The target was a CBS domain-containing protein from an unclassified Paenibacillus, possibly just one domain of it.

Target sequence: MTGYTSASSSFVPQVSTSQSCYEALQLFRSYPEAPCAVVCNSLAEPVGLVMRDRFFLQLSSSFLGYYQTDITKLMNTRFLSTVASSTDTDFNLGSISSLKNKAIDRHPELRSDCIVITNEQGQFAGIIDVAVLENGLTYS

Starting minibinder: MEEAFRLIEKLLRFLEKEGIEGLSEAQIKEFKRIIKRNEGKLSPEQIFNIYLDLVVGNFETPEEAEKFEKKVKEYISQ

Here is the predicted structure of the unmutated complex.
């Protein structure tokens, strides 16, 4: 309940590398509470991140051809990821602090981006909404 | 912001004229959330385009969405 990997990760839409920006728009409409969508390859491995707000801003600035453009042209390939270990409920303070520090050290434009969670096989397993993490941990 | 809402009002008149359903209550809340989160960072045209993108997401195909968007932009710019 503190902004870590949770059952709510099941509400984050996955997008394949062959899907268009229009299909991503439709997915965001279907998942109104999703902060992002994760672009996965055919092995279910995350290859890109699409943040909801940035996506709408990107669409709002470009009129030509963007609906039929592949989502891979807009996705962020430099997303922060972490592995959900076999001890998956281990929310010790050190792990939280380390992840928060990595999130803060990202490029300024990406600092608020969701963190992608993978299983040990590198397959998409969820996200951490950094806004929730920061708000829950940085009161004052 | 006033210019953005004038453009949206024109869009709403166009939608009514064409018999096209506008945004649901949930979609209006989404639009307001996006605008508020980005207050001061959006041009009037960007605000309008966000609204328009939400509307055209209801169409079946991107070709229909692009065709409609063109008509709207012609209508509004004249």

All structures and effects on binding described here came from computation, and none was measured.

Design 1 changed the binder's third helix, E to D at position 45 and D to E at position 53. Its parent, the starting sequence, had no reliable binding pose, so neither residue had known contacts. Predicted binding was reduced. Both mutations altered length while keeping the charge, and the pose stayed uncertain.

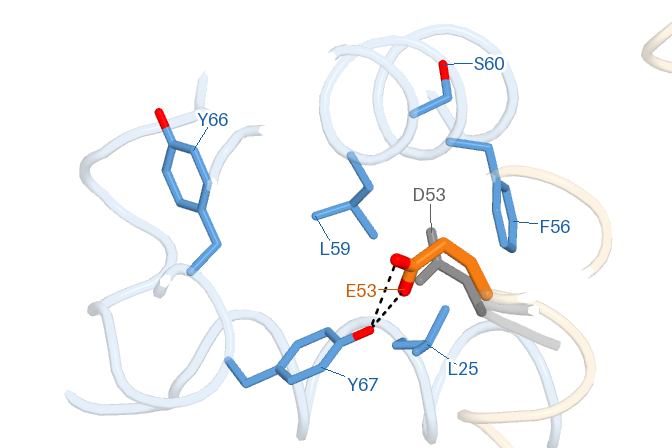
D to E at binder position 53 near target F56, L59 and Y67, with the old side chain gray, the new one orange and the target blue. These views use one predicted model apiece and draw its polar contacts as dashes; the discussion ignores those that don't recur across predictions.

Design 2 made three mutations in the same helix: I to F at position 50, D to N at 53 and L to D at 54. It underperformed the parent in silico, with no dependable pose to explain why.

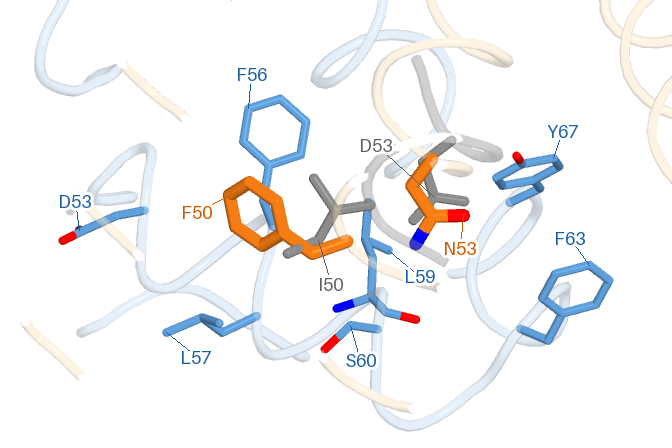
D to N at binder position 53 and I to F at 50, near target F56, L59 and S60.

Design 3 paired Q to T at position 46 with L to W at 54, also in helix 3. Predicted binding was reduced, and the binder still could not be placed with confidence.

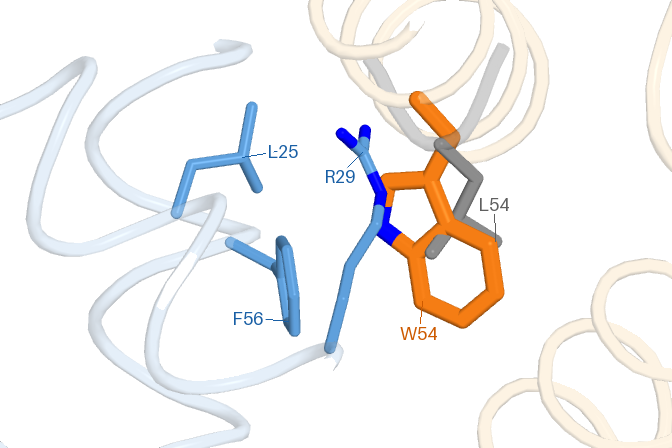
L to W at binder position 54, beside target L25, R29 and F56.

Design 4 changed N to L at position 49, trading an amide in helix 3 for a hydrophobic group. It too underperformed in silico and gave no trustworthy contacts.

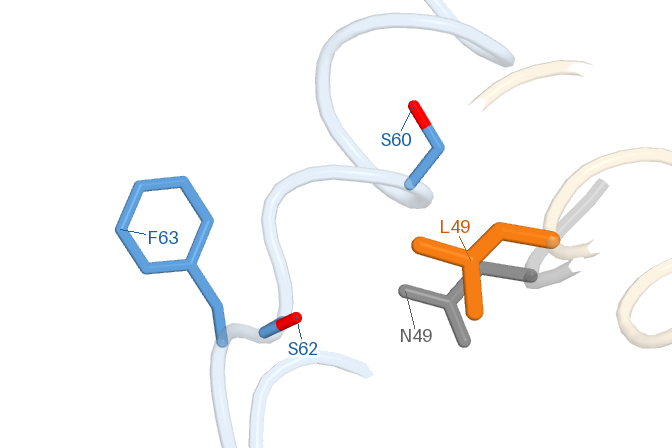
N to L at binder position 49, beside target S60, S62 and F63.

Design 5 changed L to H at position 54, again in the starting sequence. Predicted binding was greatly improved, and this became the parent. A confident pose emerged, with H54 against target F56. A compact, polar ring may suit this site in a way that leucine did not, nor apparently the aspartate and tryptophan tried alongside other mutations.

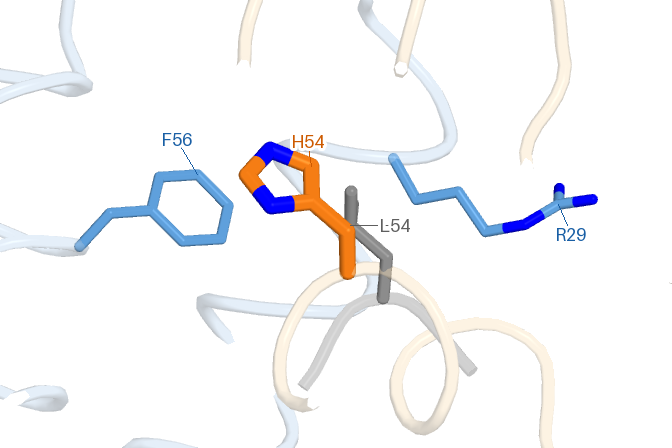
L to H at binder position 54, beside target R29 and F56.

Design 6 combined N to F at position 38, in helix 2, with D to Q at 53. Binder N38 had rested on target L57, while binder D53 had touched target L59 and Y67, hydrogen bonding to the latter. Predicted binding was essentially unchanged, and the parent was kept. F38 added contact with target D53. Q53 gave up target Y67 but reached F56 and bonded to the L59 backbone, so gains and losses may have cancelled.

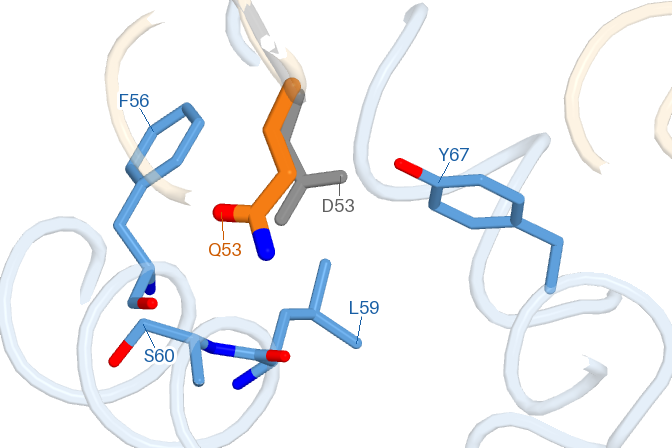
D to Q at binder position 53, among target F56, L59, S60 and Y67.

Design 7 changed N to E at position 49, where the asparagine had lain against target S60 and hydrogen bonded to its backbone. Predicted binding was sharply reduced, and the pose became unreliable. The amide probably donated a hydrogen bond, which neither glutamate nor the earlier leucine could do.

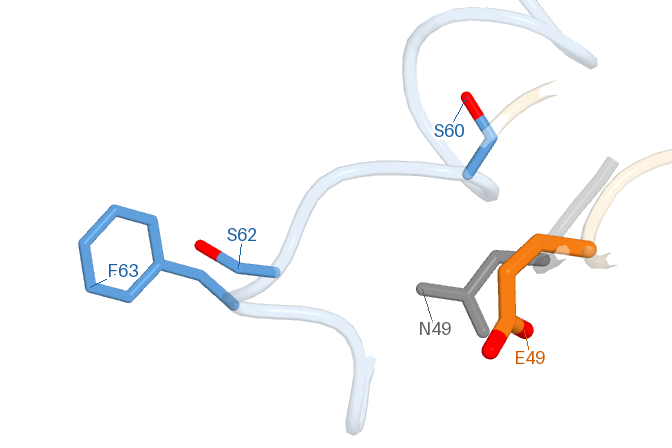
N to E at binder position 49, near target S60, S62 and F63.

Design 8 altered helix 2 with A to E at position 26, R to H at 37 and N to F at 38. A26 had made no lasting contact, R37 had formed a salt bridge with target D53, and N38 had touched target L57. The design outperformed the parent in silico and replaced it. H37 lay against target D53 and hydrogen bonded to it, F38 covered target D53 and L57, and E26 had no steady partner. Binder E30 lost its packing on target R52. The two rings may have fitted this patch more closely, but no mutation could be credited alone.

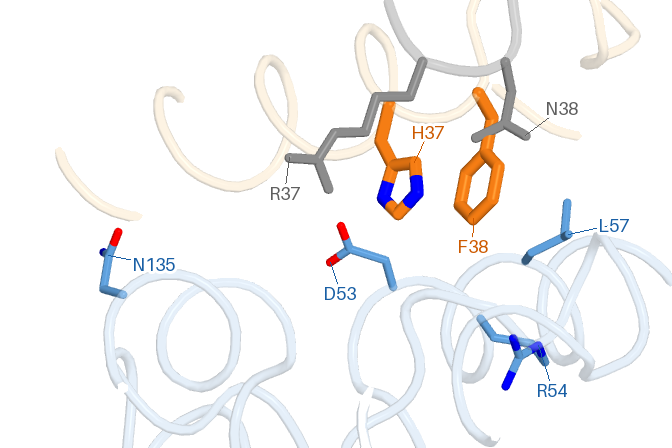
N to F at binder position 38 and R to H at 37, near target D53, R54 and L57.

Design 9 introduced H to Y at position 54, G to L at 57 and, in helix 4, A to Y at 65. H54 had contacted target F56, G57 had grazed target Y22, L25, Q26 and R29, and A65 had sat against target Y22 and Y67. Predicted binding was greatly reduced, and no credible pose remained. All three side chains had grown, so crowding was plausible, though its source was unclear.

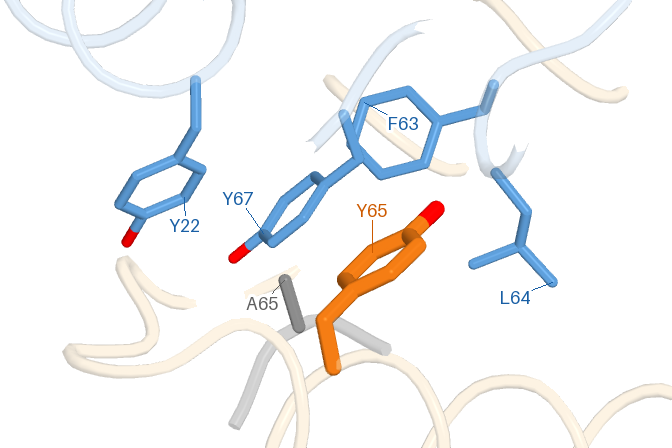
A to Y at binder position 65, near target Y22, F63 and Y67.

Design 10 changed G to W at position 57, the helix 3 glycine that had only brushed the target. It underperformed in silico. W57 packed against target L25, R29 and F56, and its backbone bonded to target Q26 and R29, but binder E69 lost its hold on target Y67. The bulky ring may have made its contacts by shifting helix 4.

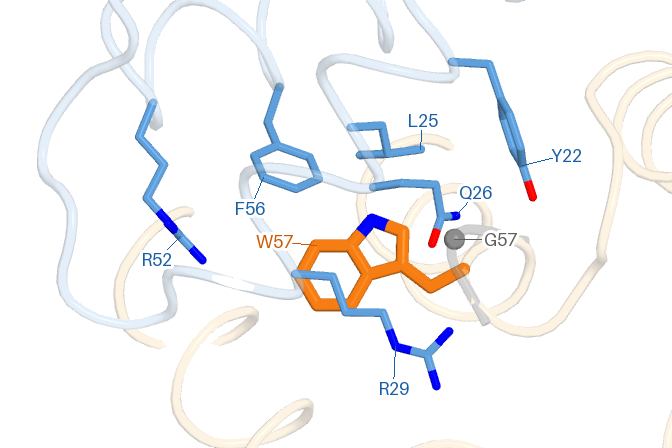
G to W at binder position 57, among target L25, Q26, R29 and F56.

Design 11 paired K to R at position 10, in helix 1, with D to Q at 53. K10 had no steady target partner, whereas binder D53 had touched target F56, L59 and Y67 and hydrogen bonded to Y67. Predicted binding was strongly reduced. R10 made no lasting contact, and Q53 kept only target L59. Losing both aromatic partners may have mattered, but glutamine had been tolerated in design 6 and could not be blamed alone.

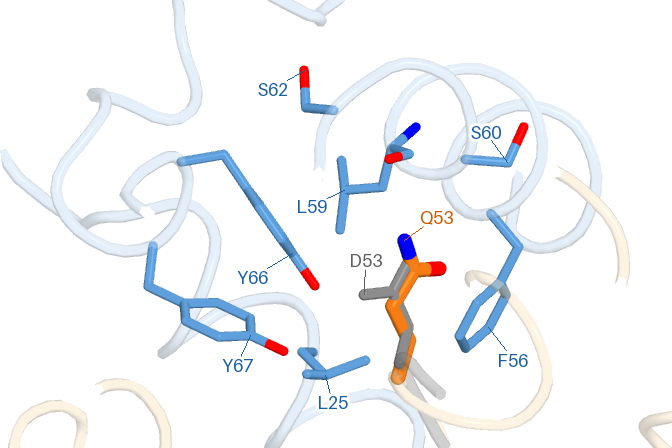
D to Q at binder position 53, near target F56, L59 and Y67.

Design 12 combined G to S at position 57 with E to Q at 69, in helix 4. G57 had skimmed the target around L25 and R29, and E69 had packed and hydrogen bonded with target Y67. Predicted binding was improved, making this the parent. S57 settled against target L25 and R29, while Q69 kept the Y67 bond and added target F63. Binder E30 also regained target R52. Serine may have filled a space too tight for larger residues, and a neutral amide may have suited the aromatic loop, but their effects were not separated.

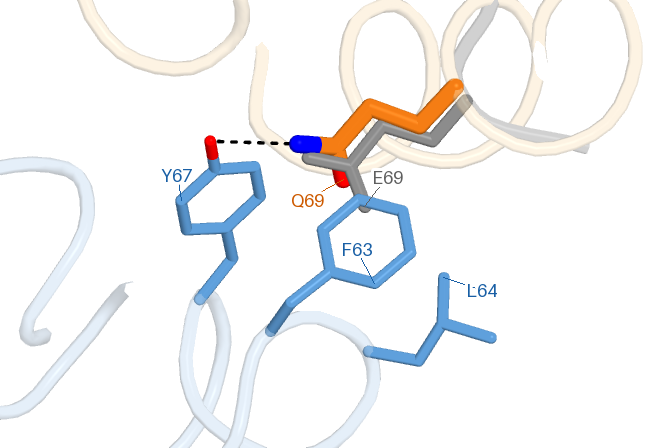
E to Q at binder position 69, beside target F63, L64 and Y67.

Design 13 changed K to H at position 73, where the lysine had reached from helix 4 to target F63. Predicted binding was about the same, and the parent stayed. H73 had no steady contact, and binder H37 lost its hydrogen bond to target D53, suggesting that neither interaction was essential.

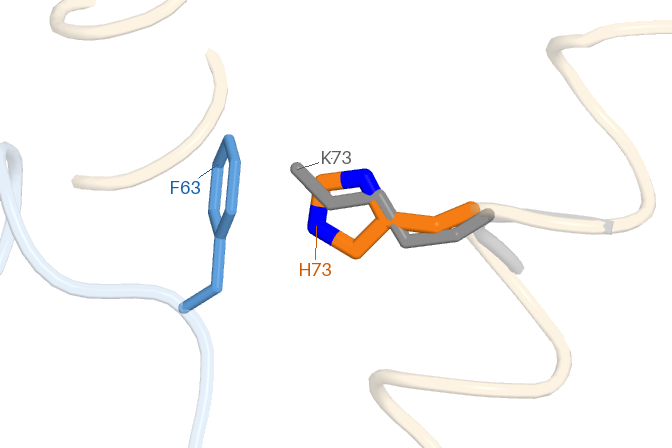
K to H at binder position 73, near target F63.

Design 14 changed I to Y at position 34, a helix 2 residue that had rested on target F56. It underperformed by a wide margin in silico. Y34 still touched target F56 and added target D53, so the contacts did not explain the loss. The larger, polar ring may have fitted poorly.

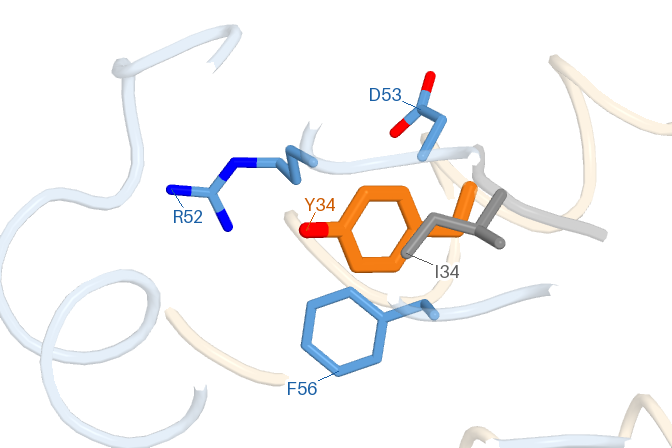
I to Y at binder position 34, near target R52, D53 and F56.

Design 15 made three mutations in helix 3: D to Q at position 53, V to I at 55 and N to G at 58. Binder D53 had touched target F56 and L59 and bonded to Y67, V55 had no lasting partner, and N58 had grazed target R29. Predicted binding was effectively unchanged, so the parent was retained. Q53 kept target F56 and bonded to the L59 backbone, while I55 and G58 made little or no contact. New hydrogen bonds from binder H54 and S57 to target R29 may have offset contacts lost along helix 2.

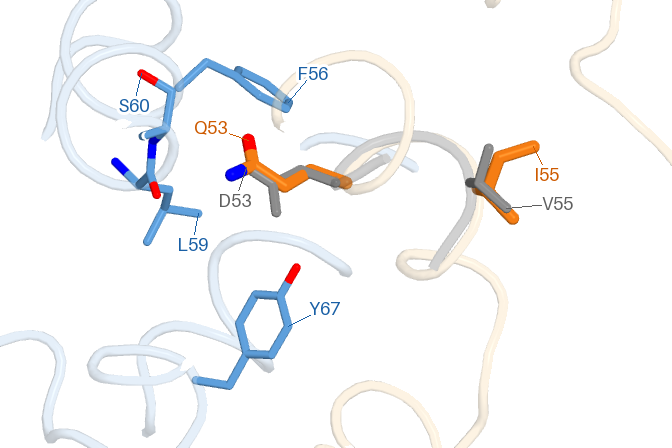
D to Q at binder position 53 and V to I at 55, with target F56, L59 and Y67.

Design 16 changed P to A at position 62, in helix 4, where the proline had packed against target Y22 and Q68. Predicted binding was again about unchanged, and the mutation was not kept. A62 touched target Y22 and Y67, so either small nonpolar residue seemed adequate.

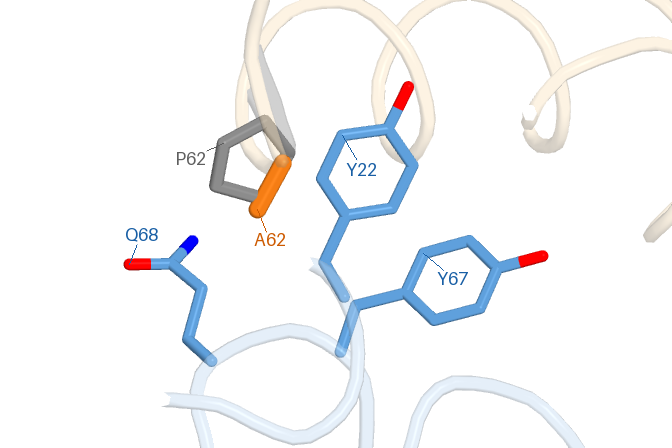
P to A at binder position 62, beside target Y22, Y67 and Q68.

Design 12 was the best overall and far outperformed the start in silico, with a confident pose. It carried E26, H37, F38, H54, S57 and Q69.

Final sequence: MEEAFRLIEKLLRFLEKEGIEGLSEEQIKEFKRIIKHFEGKLSPEQIFNIYLDHVVSNFETPEEAEKFQKKVKEYISQ

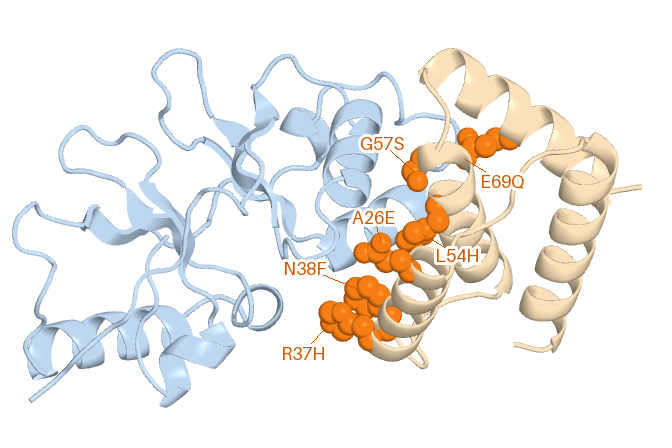
The final complex, with the target pale blue, the binder pale orange and side chains that differ from the start shown as orange spheres.

The predictions favored a binder that surrounded target F56 with modestly sized side chains. H54 was the only mutation shown to help by itself, and I34, I50 and binder D53 met the same ring. Binder N49 supplied an amide for the target S60 backbone. As groups, the models also preferred H37 and F38 near target D53 and L57 (introduced with E26), and a small S57 by target L25 and R29 together with a neutral Q69 by target F63 and Y67. Small residues at binder positions 62 and 65 lay against target Y22, and positions 62 and 73 each tolerated a substitution.

The predictions disfavored glutamate or leucine at binder position 49, tyrosine at 34, tryptophan at 57, and enlarging 54, 57 and 65 together. Replacing binder D53 never came with a predicted gain. Close fit appeared to matter more than added bulk, even when the larger residue touched more of the target.